Engineer: The target is the sulfurtransferase complex subunit TusB from Paraglaciecola: MILHKLSASPFTSTSLIDCLKRAVTTDKILLTQDAIYTCQLKNAEDLLAPFAPIYCINDDLIARGIKLNQQLYQAVDYAHFVELSLTCKQVISW

The starting nanobody, numbered sequentially along its chain, is: QVKLEESGGGSVQTGGSLRLTCAASGRTSGIWTMGWFRQAPGKEREFVSGILLSLGTTGYADSVKGRFTISRDNAKNTVDLQMNSLKPEDTAIYYCAAREDSSSEPGKVEEIYWGQGTQVTVSS

The two are predicted to dock like this:
């Protein structure tokens, strides 16, 4: 199981698409910083659904005034992020 | 390129306290999270506690919450684990771990570094 950590906006970067080409459905996807804007992509739901839940850093959501679709995305706090960062066998940043 | 050295382990009676220190050396500028794992004989290594170095946010396994406290000193590149109210089930080898950020090289697996471990023994 791999944790895929994204920080760049999907509106300005290919990181999300590159990540999804490599990820398998048992992997975890974590959106941080500007990658949070992924949740505003209506056209991406079919691409993202196999990887649900998509984790989003709660503080980054609040800072950007973004509300989640609870079915696809799950807000996580920094304490959960700390645990994920160390317990996943592999971490890949995009 | 990153070396982790643990210290502070030892033997203590139930209810006692110990403080573990992990010092990171080498190319530490990319390390973004550090933490502690432990492994008891015949068991799998388990997460104990971790900290985000830039923000100072901490995380704990349920089994140690309220008894253990992790803290950092970014100037020294150290993290400490203060272990209070120790129980015999806390007996284990404690390992420091650190994860290096790879966002400057997208698609690269982030390196994880491990210390050699320090023994903690809690007698009844």
């Amino acid at each position: 199981m791999i944790l895929h950590k994204l920080s760049a906006s999907p509106f300005t970067s290919t990181s999300l698409i590159d990540c999804l080409k490599r990820a398998v459905t048992t992997d975890k996807i974590l959106l941080t910083q500007d990658a949070i804007y992924t949740c505003q992509l209506k056209n991406a739901e079919d691409l993202l659904a196999p990887f649900a839940p998509i984790y989003c850093i709660n503080d980054d959501l609040i800072a950007r005034g973004i509300k989640l679709n609870q079915q696809l995305y799950q807000a996580v706090d920094y304490a959960h992020f700390v645990e994920l960062s160390l317990t996943c066998k592999q971490v890949i940043s995009w | 390129q990153v070396k982790l050295e643990e210290s502070g382990g030892g033997s203590v009676q139930t209810g006692g306290s110990l403080r573990l220190t992990c010092a990171a050396s080498g190319r530490t500028s990319g390390i973004w999270t550090m933490g502690w794992f432990r492994q008891a004989p015949g068991k799998e290594r388990e997460f104990v506690s971790g900290i985000l170095l830039s923000l100072g946010t901490t995380g704990y396994a349920d089994s140690v919450k309220g008894r253990f406290t992790i803290s950092r000193d970014n100037a020294k590149n150290t993290v400490d684990l203060q272990m209070n109210s120790l129980k015999p089930e806390d007996t284990a080898i404690y390992y420091c771990a650190a994860r290096e950020d790879s966002s400057s090289e997208p698609g690269k697996v982030e390196e994880i570094y491990w210390g050699q471990g320090t023994q903690v023994t809690v007698s009844s």

Analyst: All structures and outcomes here are computed predictions, not laboratory measurements.

Engineer: The first step puts aspartate in place of Glu100, in the binder's CDR3. What happens?

Analyst: It ranks about the same, so the starting design remains the running best. Neither acidic side chain holds a steady contact with TusB, although neighbouring binder Asp101 loses its salt bridge to target Lys5.

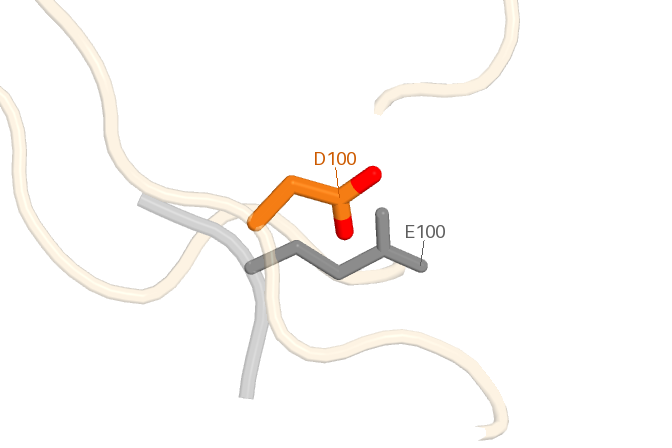
Aspartate in place of Glu100, with old side chains gray, new ones orange and target residues blue, though none is near enough to draw here. In every panel, a dashed line is a polar contact in that particular model; the text goes by what most predictions agree on, which may be fewer bonds.

Engineer: And serine in place of the binder's Asp101?

Analyst: The ranking is essentially unchanged, and the swap is dropped. Serine gives up the salt bridge to target Lys5 and gains no lasting contact, so that charge pair seems dispensable here.

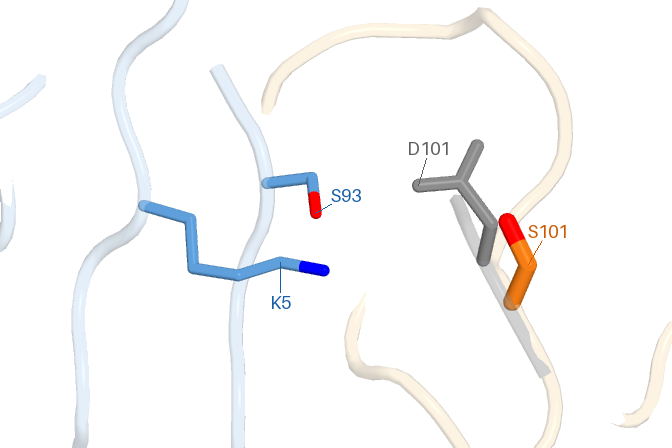
Serine in place of Asp101, with target Lys5 and Ser93.

Engineer: What about phenylalanine in place of Gly50, leucine in place of Ile51 and serine in place of Thr57, all in CDR2?

Analyst: That ranks worse, with no reliable binding pose. Gly50 grazes target Val82 and Leu86, Ile51 grazes Val82, and Thr57 rests on target Tyr78. A ring may not fit where glycine sits, but no single swap can be blamed.

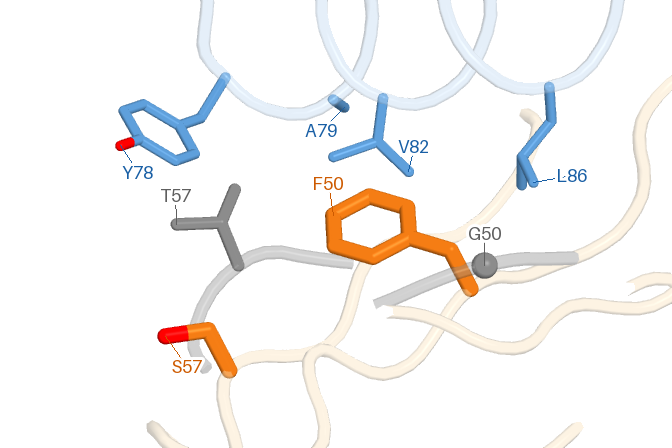
Phenylalanine in place of Gly50 and serine in place of Thr57, with target Tyr78, Ala79, Val82 and Leu86.

Engineer: How does leucine in place of Ile112, in CDR3, fare?

Analyst: It ranks higher and becomes the running best. Both isomers only brush target Leu86, and binder Asp101 loses its salt bridge to target Lys5, so the contacts don't explain the gain.

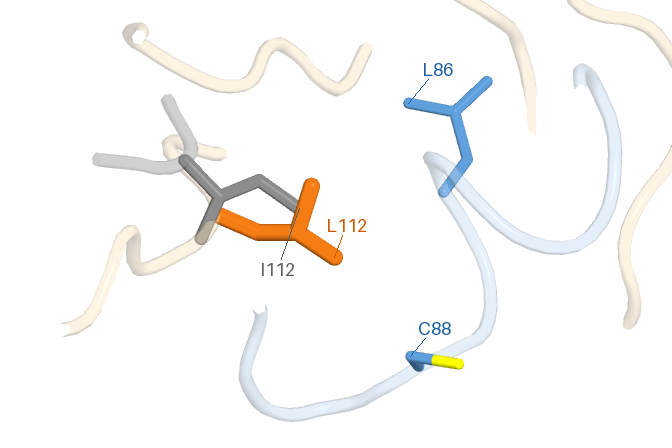
Leucine in place of Ile112, with target Leu86 and Cys88.

Engineer: Next is phenylalanine in place of Arg99, also in CDR3.

Analyst: This is expected to enhance affinity, and it joins Leu112 in the running best. Arginine hydrogen-bonds to the backbone of target Ser85 and Cys88 and leans on Val91. The ring instead lies against Ser85, Leu86, Lys89, Gln90 and Val91, and that broader packing may outweigh the lost bonds. Binder Trp32 also trades target Lys5 for Val91, while binder Thr33 lets go of Ser85.

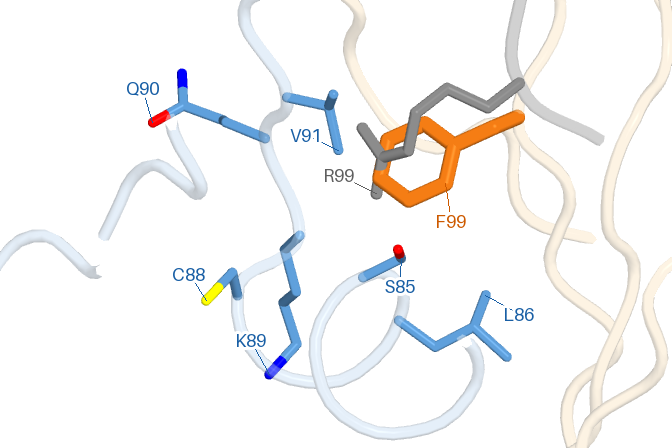
Phenylalanine in place of Arg99, with target Ser85, Leu86 and Cys88 through Val91.

Engineer: What does tyrosine in place of Trp32 do in CDR1?

Analyst: It ranks far lower, and no dependable pose emerges. Tryptophan covers target Phe81, Ser85 and Val91. With Phe99 in the binder, the smaller ring may fill that patch less well.

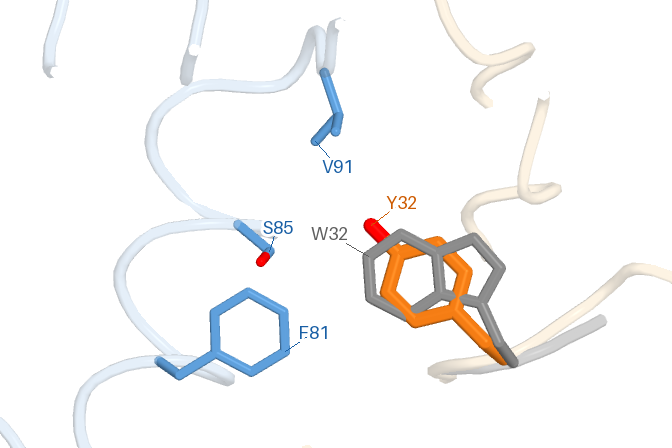
Tyrosine in place of Trp32, with target Phe81, Ser85 and Val91.

Engineer: Suppose CDR3 takes arginine in place of Phe99, tyrosine in place of Glu110 and isoleucine in place of Leu112.

Analyst: That scores below the running best. Arg99 bonds to the target backbone at Ser85, Cys88 and Lys89. Tyr110 keeps the backbone bond to target Val91 but loses the packing there. Ile112 touches target Leu86, giving up the backbone bond and packing that Leu112 now has with Lys89. Both earlier gains are undone at once, so tyrosine's share is unclear.

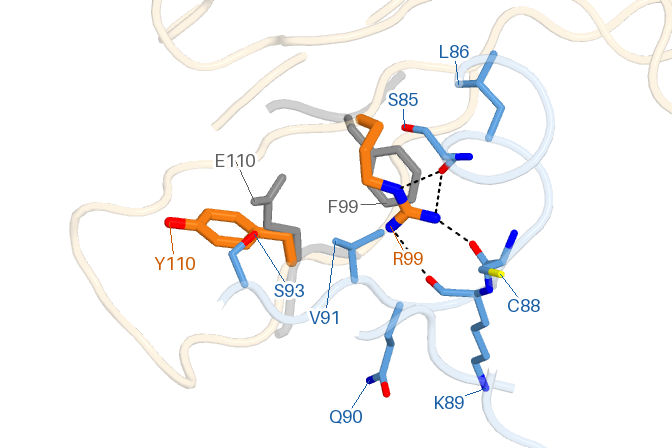
Arginine in place of Phe99 and tyrosine in place of Glu110, with target Ser85, Leu86, Cys88 through Val91, and Ser93.

Engineer: And aspartate in place of Gly35, in CDR1?

Analyst: It is a much poorer predicted binder. Glycine lies just within reach of target Leu86, whereas aspartate hydrogen-bonds and packs with target Tyr78 in a shifted pose. Binder Trp32 leaves target Ser85 and Val91. The original fit probably has little room for a side chain here.

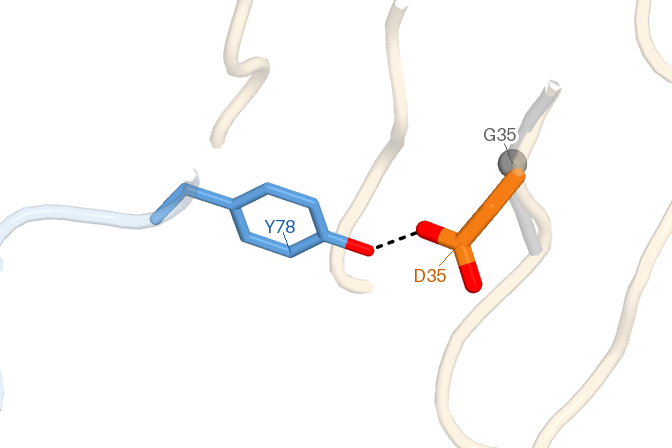
Aspartate in place of Gly35, with target Tyr78.

Engineer: How about serine in place of Lys108, in CDR3?

Analyst: It comes out level, so Lys108 stays. Either residue only skims target Val91, Ile92 and Ser93, suggesting that the long, charged side chain contributes little.

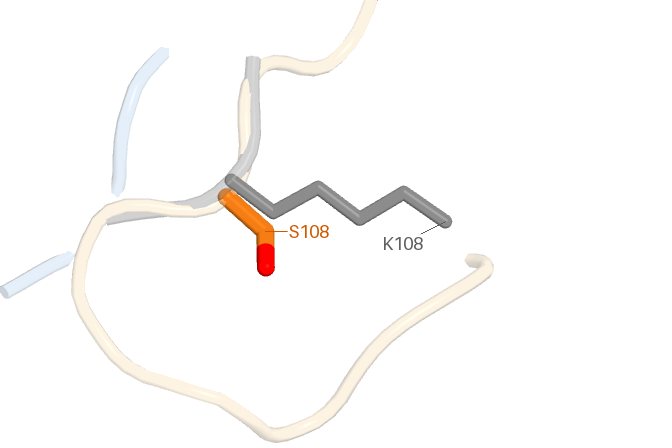
Serine in place of Lys108, with no target residue close enough to draw.

Engineer: What comes of proline in place of Thr58, in CDR2?

Analyst: The design ranks far worse. Threonine's faint contact with target Ala79 disappears, and binder Leu52 slips off target Val82. Proline restricts the backbone and lacks an amide hydrogen, so it may distort this part of the nanobody.

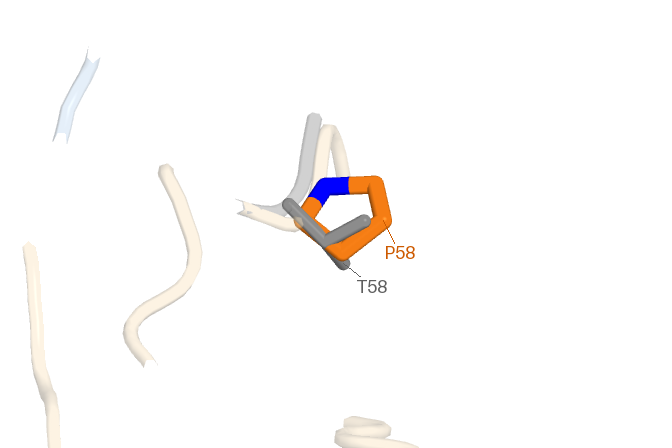
Proline in place of Thr58, with no target residue in drawing range.

Engineer: This step combines methionine in place of Gly35, tryptophan in place of Gly107 and leucine in place of Lys108.

Analyst: It scores far below the running best and yields no convincing pose. Binder Gly107 makes backbone hydrogen bonds with target Arg22 and Ser93, while Gly35 and Lys108 touch TusB only lightly. Bulk at either glycine could obstruct the fit, but the effects can't be separated.

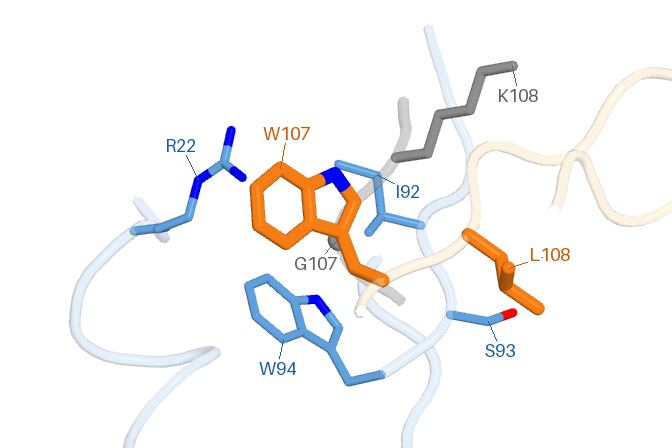
Tryptophan in place of Gly107 and leucine in place of Lys108, with target Arg22, Ile92, Ser93 and Trp94.

Engineer: What about valine in place of the binder's Gly50, alone?

Analyst: That is expected to reduce affinity sharply, and the pose becomes uncertain. Glycine sits close to target Val82 and Leu86. Both designs with a side chain here lose ground, which suggests the helix needs that space.

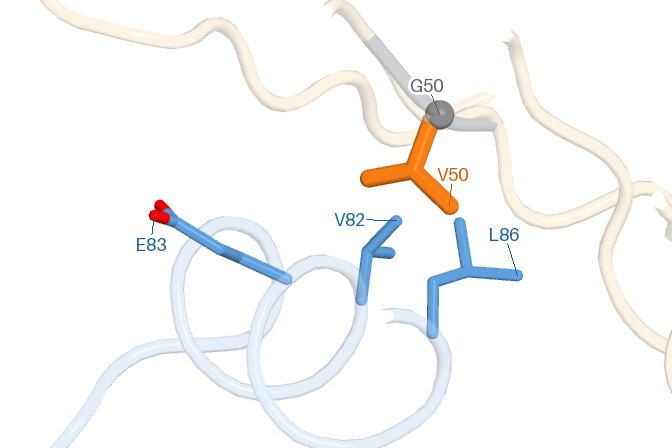
Valine in place of Gly50, with target Val82, Glu83 and Leu86.

Engineer: And tyrosine in place of Val109, in CDR3?

Analyst: It ranks much lower. Tyrosine keeps valine's contacts with target Gln90 and Ile92 and reaches Ile2 as well. However, binder Trp32 loses target Val91, and binder Phe99 loses target Lys89. The larger ring may unsettle the surrounding packing.

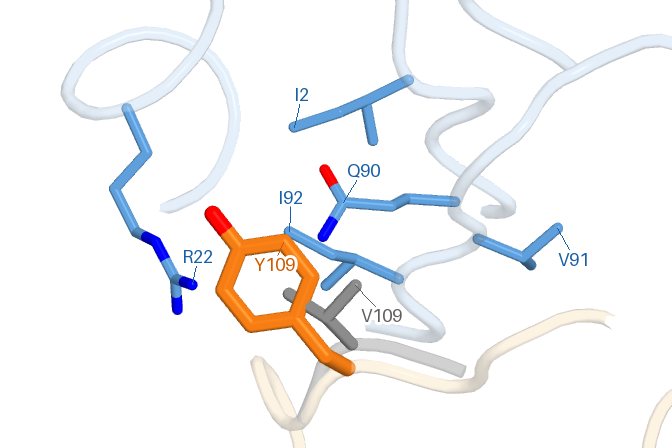
Tyrosine in place of Val109, with target Ile2, Arg22, Gln90, Val91 and Ile92.

Engineer: Now take valine in place of Leu52, proline in place of Thr58 and lysine in place of Glu111.

Analyst: Together they rank far worse, without a trustworthy pose. In the running best, Leu52 nestles against target Tyr78, Phe81 and Val82, Thr58 grazes Ala79, and Glu111 hydrogen-bonds to Gln90. Pro58 is already costly alone, so the other swaps can't be judged.

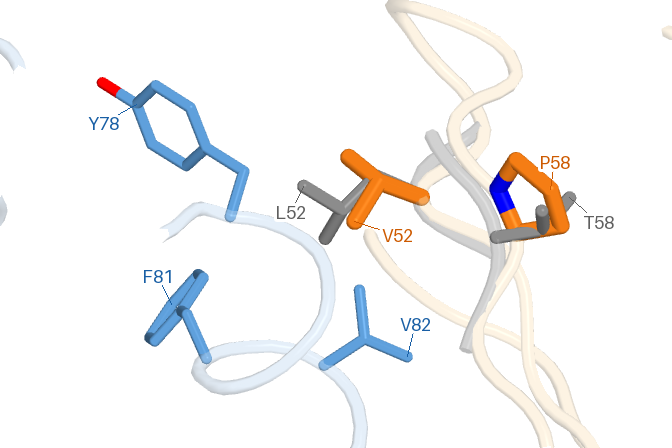
Valine in place of Leu52 and proline in place of Thr58, with target Tyr78, Phe81 and Val82.

Engineer: What does proline in place of the binder's Glu110 do?

Analyst: It makes a far poorer predicted binder, with no settled pose. Glu110 packs against target Val91 and pairs with it backbone to backbone. Proline cannot donate a backbone hydrogen bond, so it plausibly breaks the pairing with this target strand.

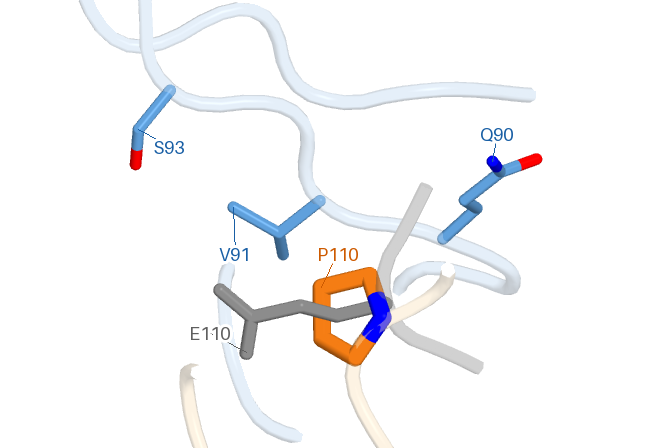
Proline in place of Glu110, with target Gln90, Val91 and Ser93.

Engineer: And serine in place of Thr33, in CDR1?

Analyst: This scores well below the running best, by a large margin, and its pose is unreliable. Threonine rests against target Leu86. Serine keeps the hydroxyl but lacks the methyl group, which may be needed against that hydrophobic side chain.

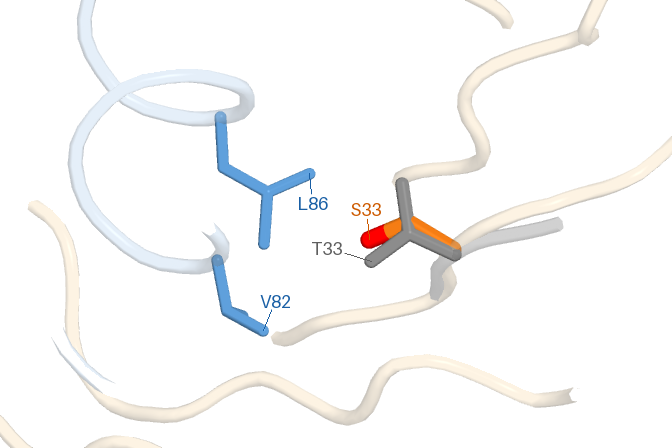
Serine in place of Thr33, with target Val82 and Leu86.

Engineer: What if the binder gets methionine in place of Gly35, tryptophan in place of Phe99 and tryptophan in place of Leu112?

Analyst: It ranks far lower. The pose moves, putting Met35 on target Tyr78, Trp99 on Phe81 and Ser85, and Trp112 on Val91, without the backbone bond to Lys89. The shift resembles that with Asp35, so filling position 35 is a suspect, though either tryptophan could contribute.

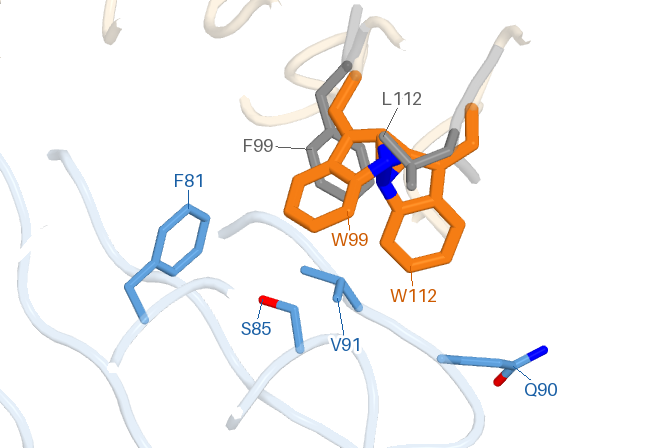
Tryptophan in place of both Phe99 and Leu112, with target Phe81, Ser85, Gln90 and Val91.

Engineer: How about tyrosine in place of Trp32, arginine in place of Phe99 and aspartate in place of Glu100?

Analyst: That ranks better, and all three swaps enter the running best. Tyr32 keeps target Phe81 and Ser85, loses Val91 and adds a hydrogen bond to Lys5. Arg99 trades the ring's broad packing for bonds to the backbone of target Ser85 and Cys88, still touching Val91. Binder Thr33 regains its bond to Ser85, while Asp100 has no steady contact. Tyrosine ranks far lower beside Phe99, so its value seems to depend on its neighbours, but no swap can take sole credit.

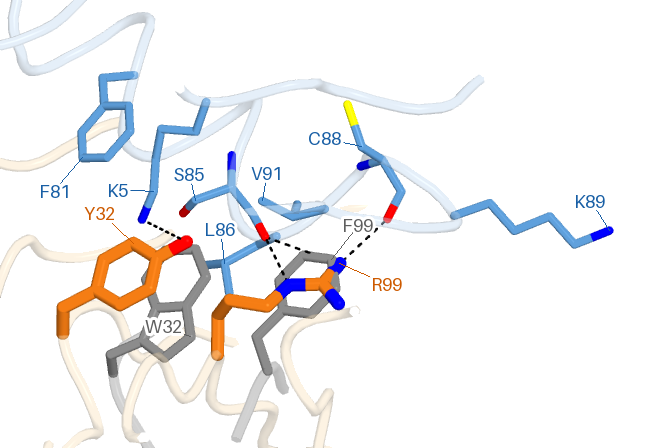
Tyrosine in place of Trp32 and arginine in place of Phe99, with target Lys5, Phe81, Ser85, Leu86, Cys88, Lys89 and Val91.

Engineer: And proline in place of Leu52, in CDR2?

Analyst: It is expected to reduce affinity greatly. Leucine lies against target Tyr78 and Phe81, whereas proline reaches only Val82. Binder Leu55 and Thr57 also lose Tyr78, and binder Tyr32 loses its bond to target Lys5, suggesting that proline reshapes the loop.

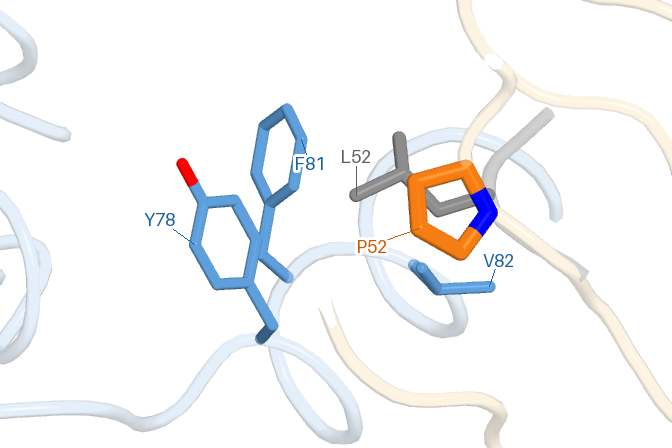
Proline in place of Leu52, with target Tyr78, Phe81 and Val82.

Engineer: Which design is best overall?

Analyst: The one with Tyr32, Asp100 and Leu112, and arginine back at 99. It ranks far higher than the start, with a confidently predicted interface, and its sequence is: QVKLEESGGGSVQTGGSLRLTCAASGRTSGIYTMGWFRQAPGKEREFVSGILLSLGTTGYADSVKGRFTISRDNAKNTVDLQMNSLKPEDTAIYYCAARDDSSSEPGKVEELYWGQGTQVTVSS

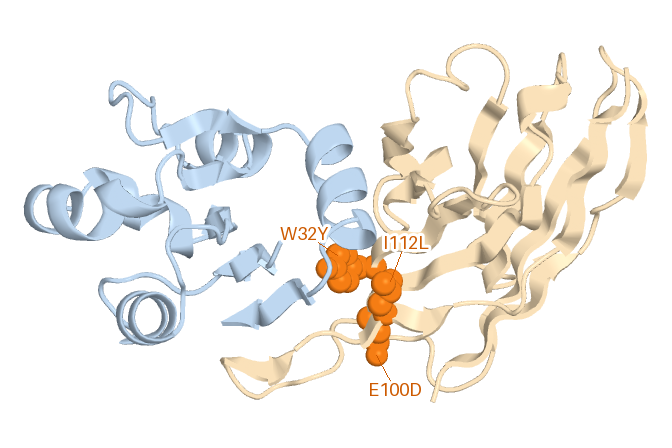
The final complex, with TusB pale blue, the nanobody pale orange and side chains that differ from the start as orange spheres.

Engineer: What does this target want from a binder?

Analyst: The predictions favor covering its helix from Tyr78 to Thr87 with hydrophobic side chains. Binder Leu52, Leu55 and Thr57 gather around target Tyr78, and framework Phe37 and Phe47 between them cover target Glu83, Leu86 and Thr87. Binder position 33 favors threonine over serine, against target Val82, Ser85 and Leu86. Position 32 suits an aromatic ring on target Phe81, chosen together with position 99: tryptophan with phenylalanine, or, in the best design, tyrosine with an arginine that bonds to the target backbone.

They also favor CDR3 running along the target strand from Gln90 to Trp94. Binder Gly107, Lys108 and Glu110 supply backbone hydrogen bonds, compact Val109 sits on target Ile92, and Pro106 on target Trp94. Acidic binder residues 101 and 110 meet target Lys5, though the first looks optional, and leucine is preferred to isoleucine at 112.

The things to avoid are side chains at binder Gly35 and Gly50, a bulky ring at 109, and proline at 52, 58 or 110.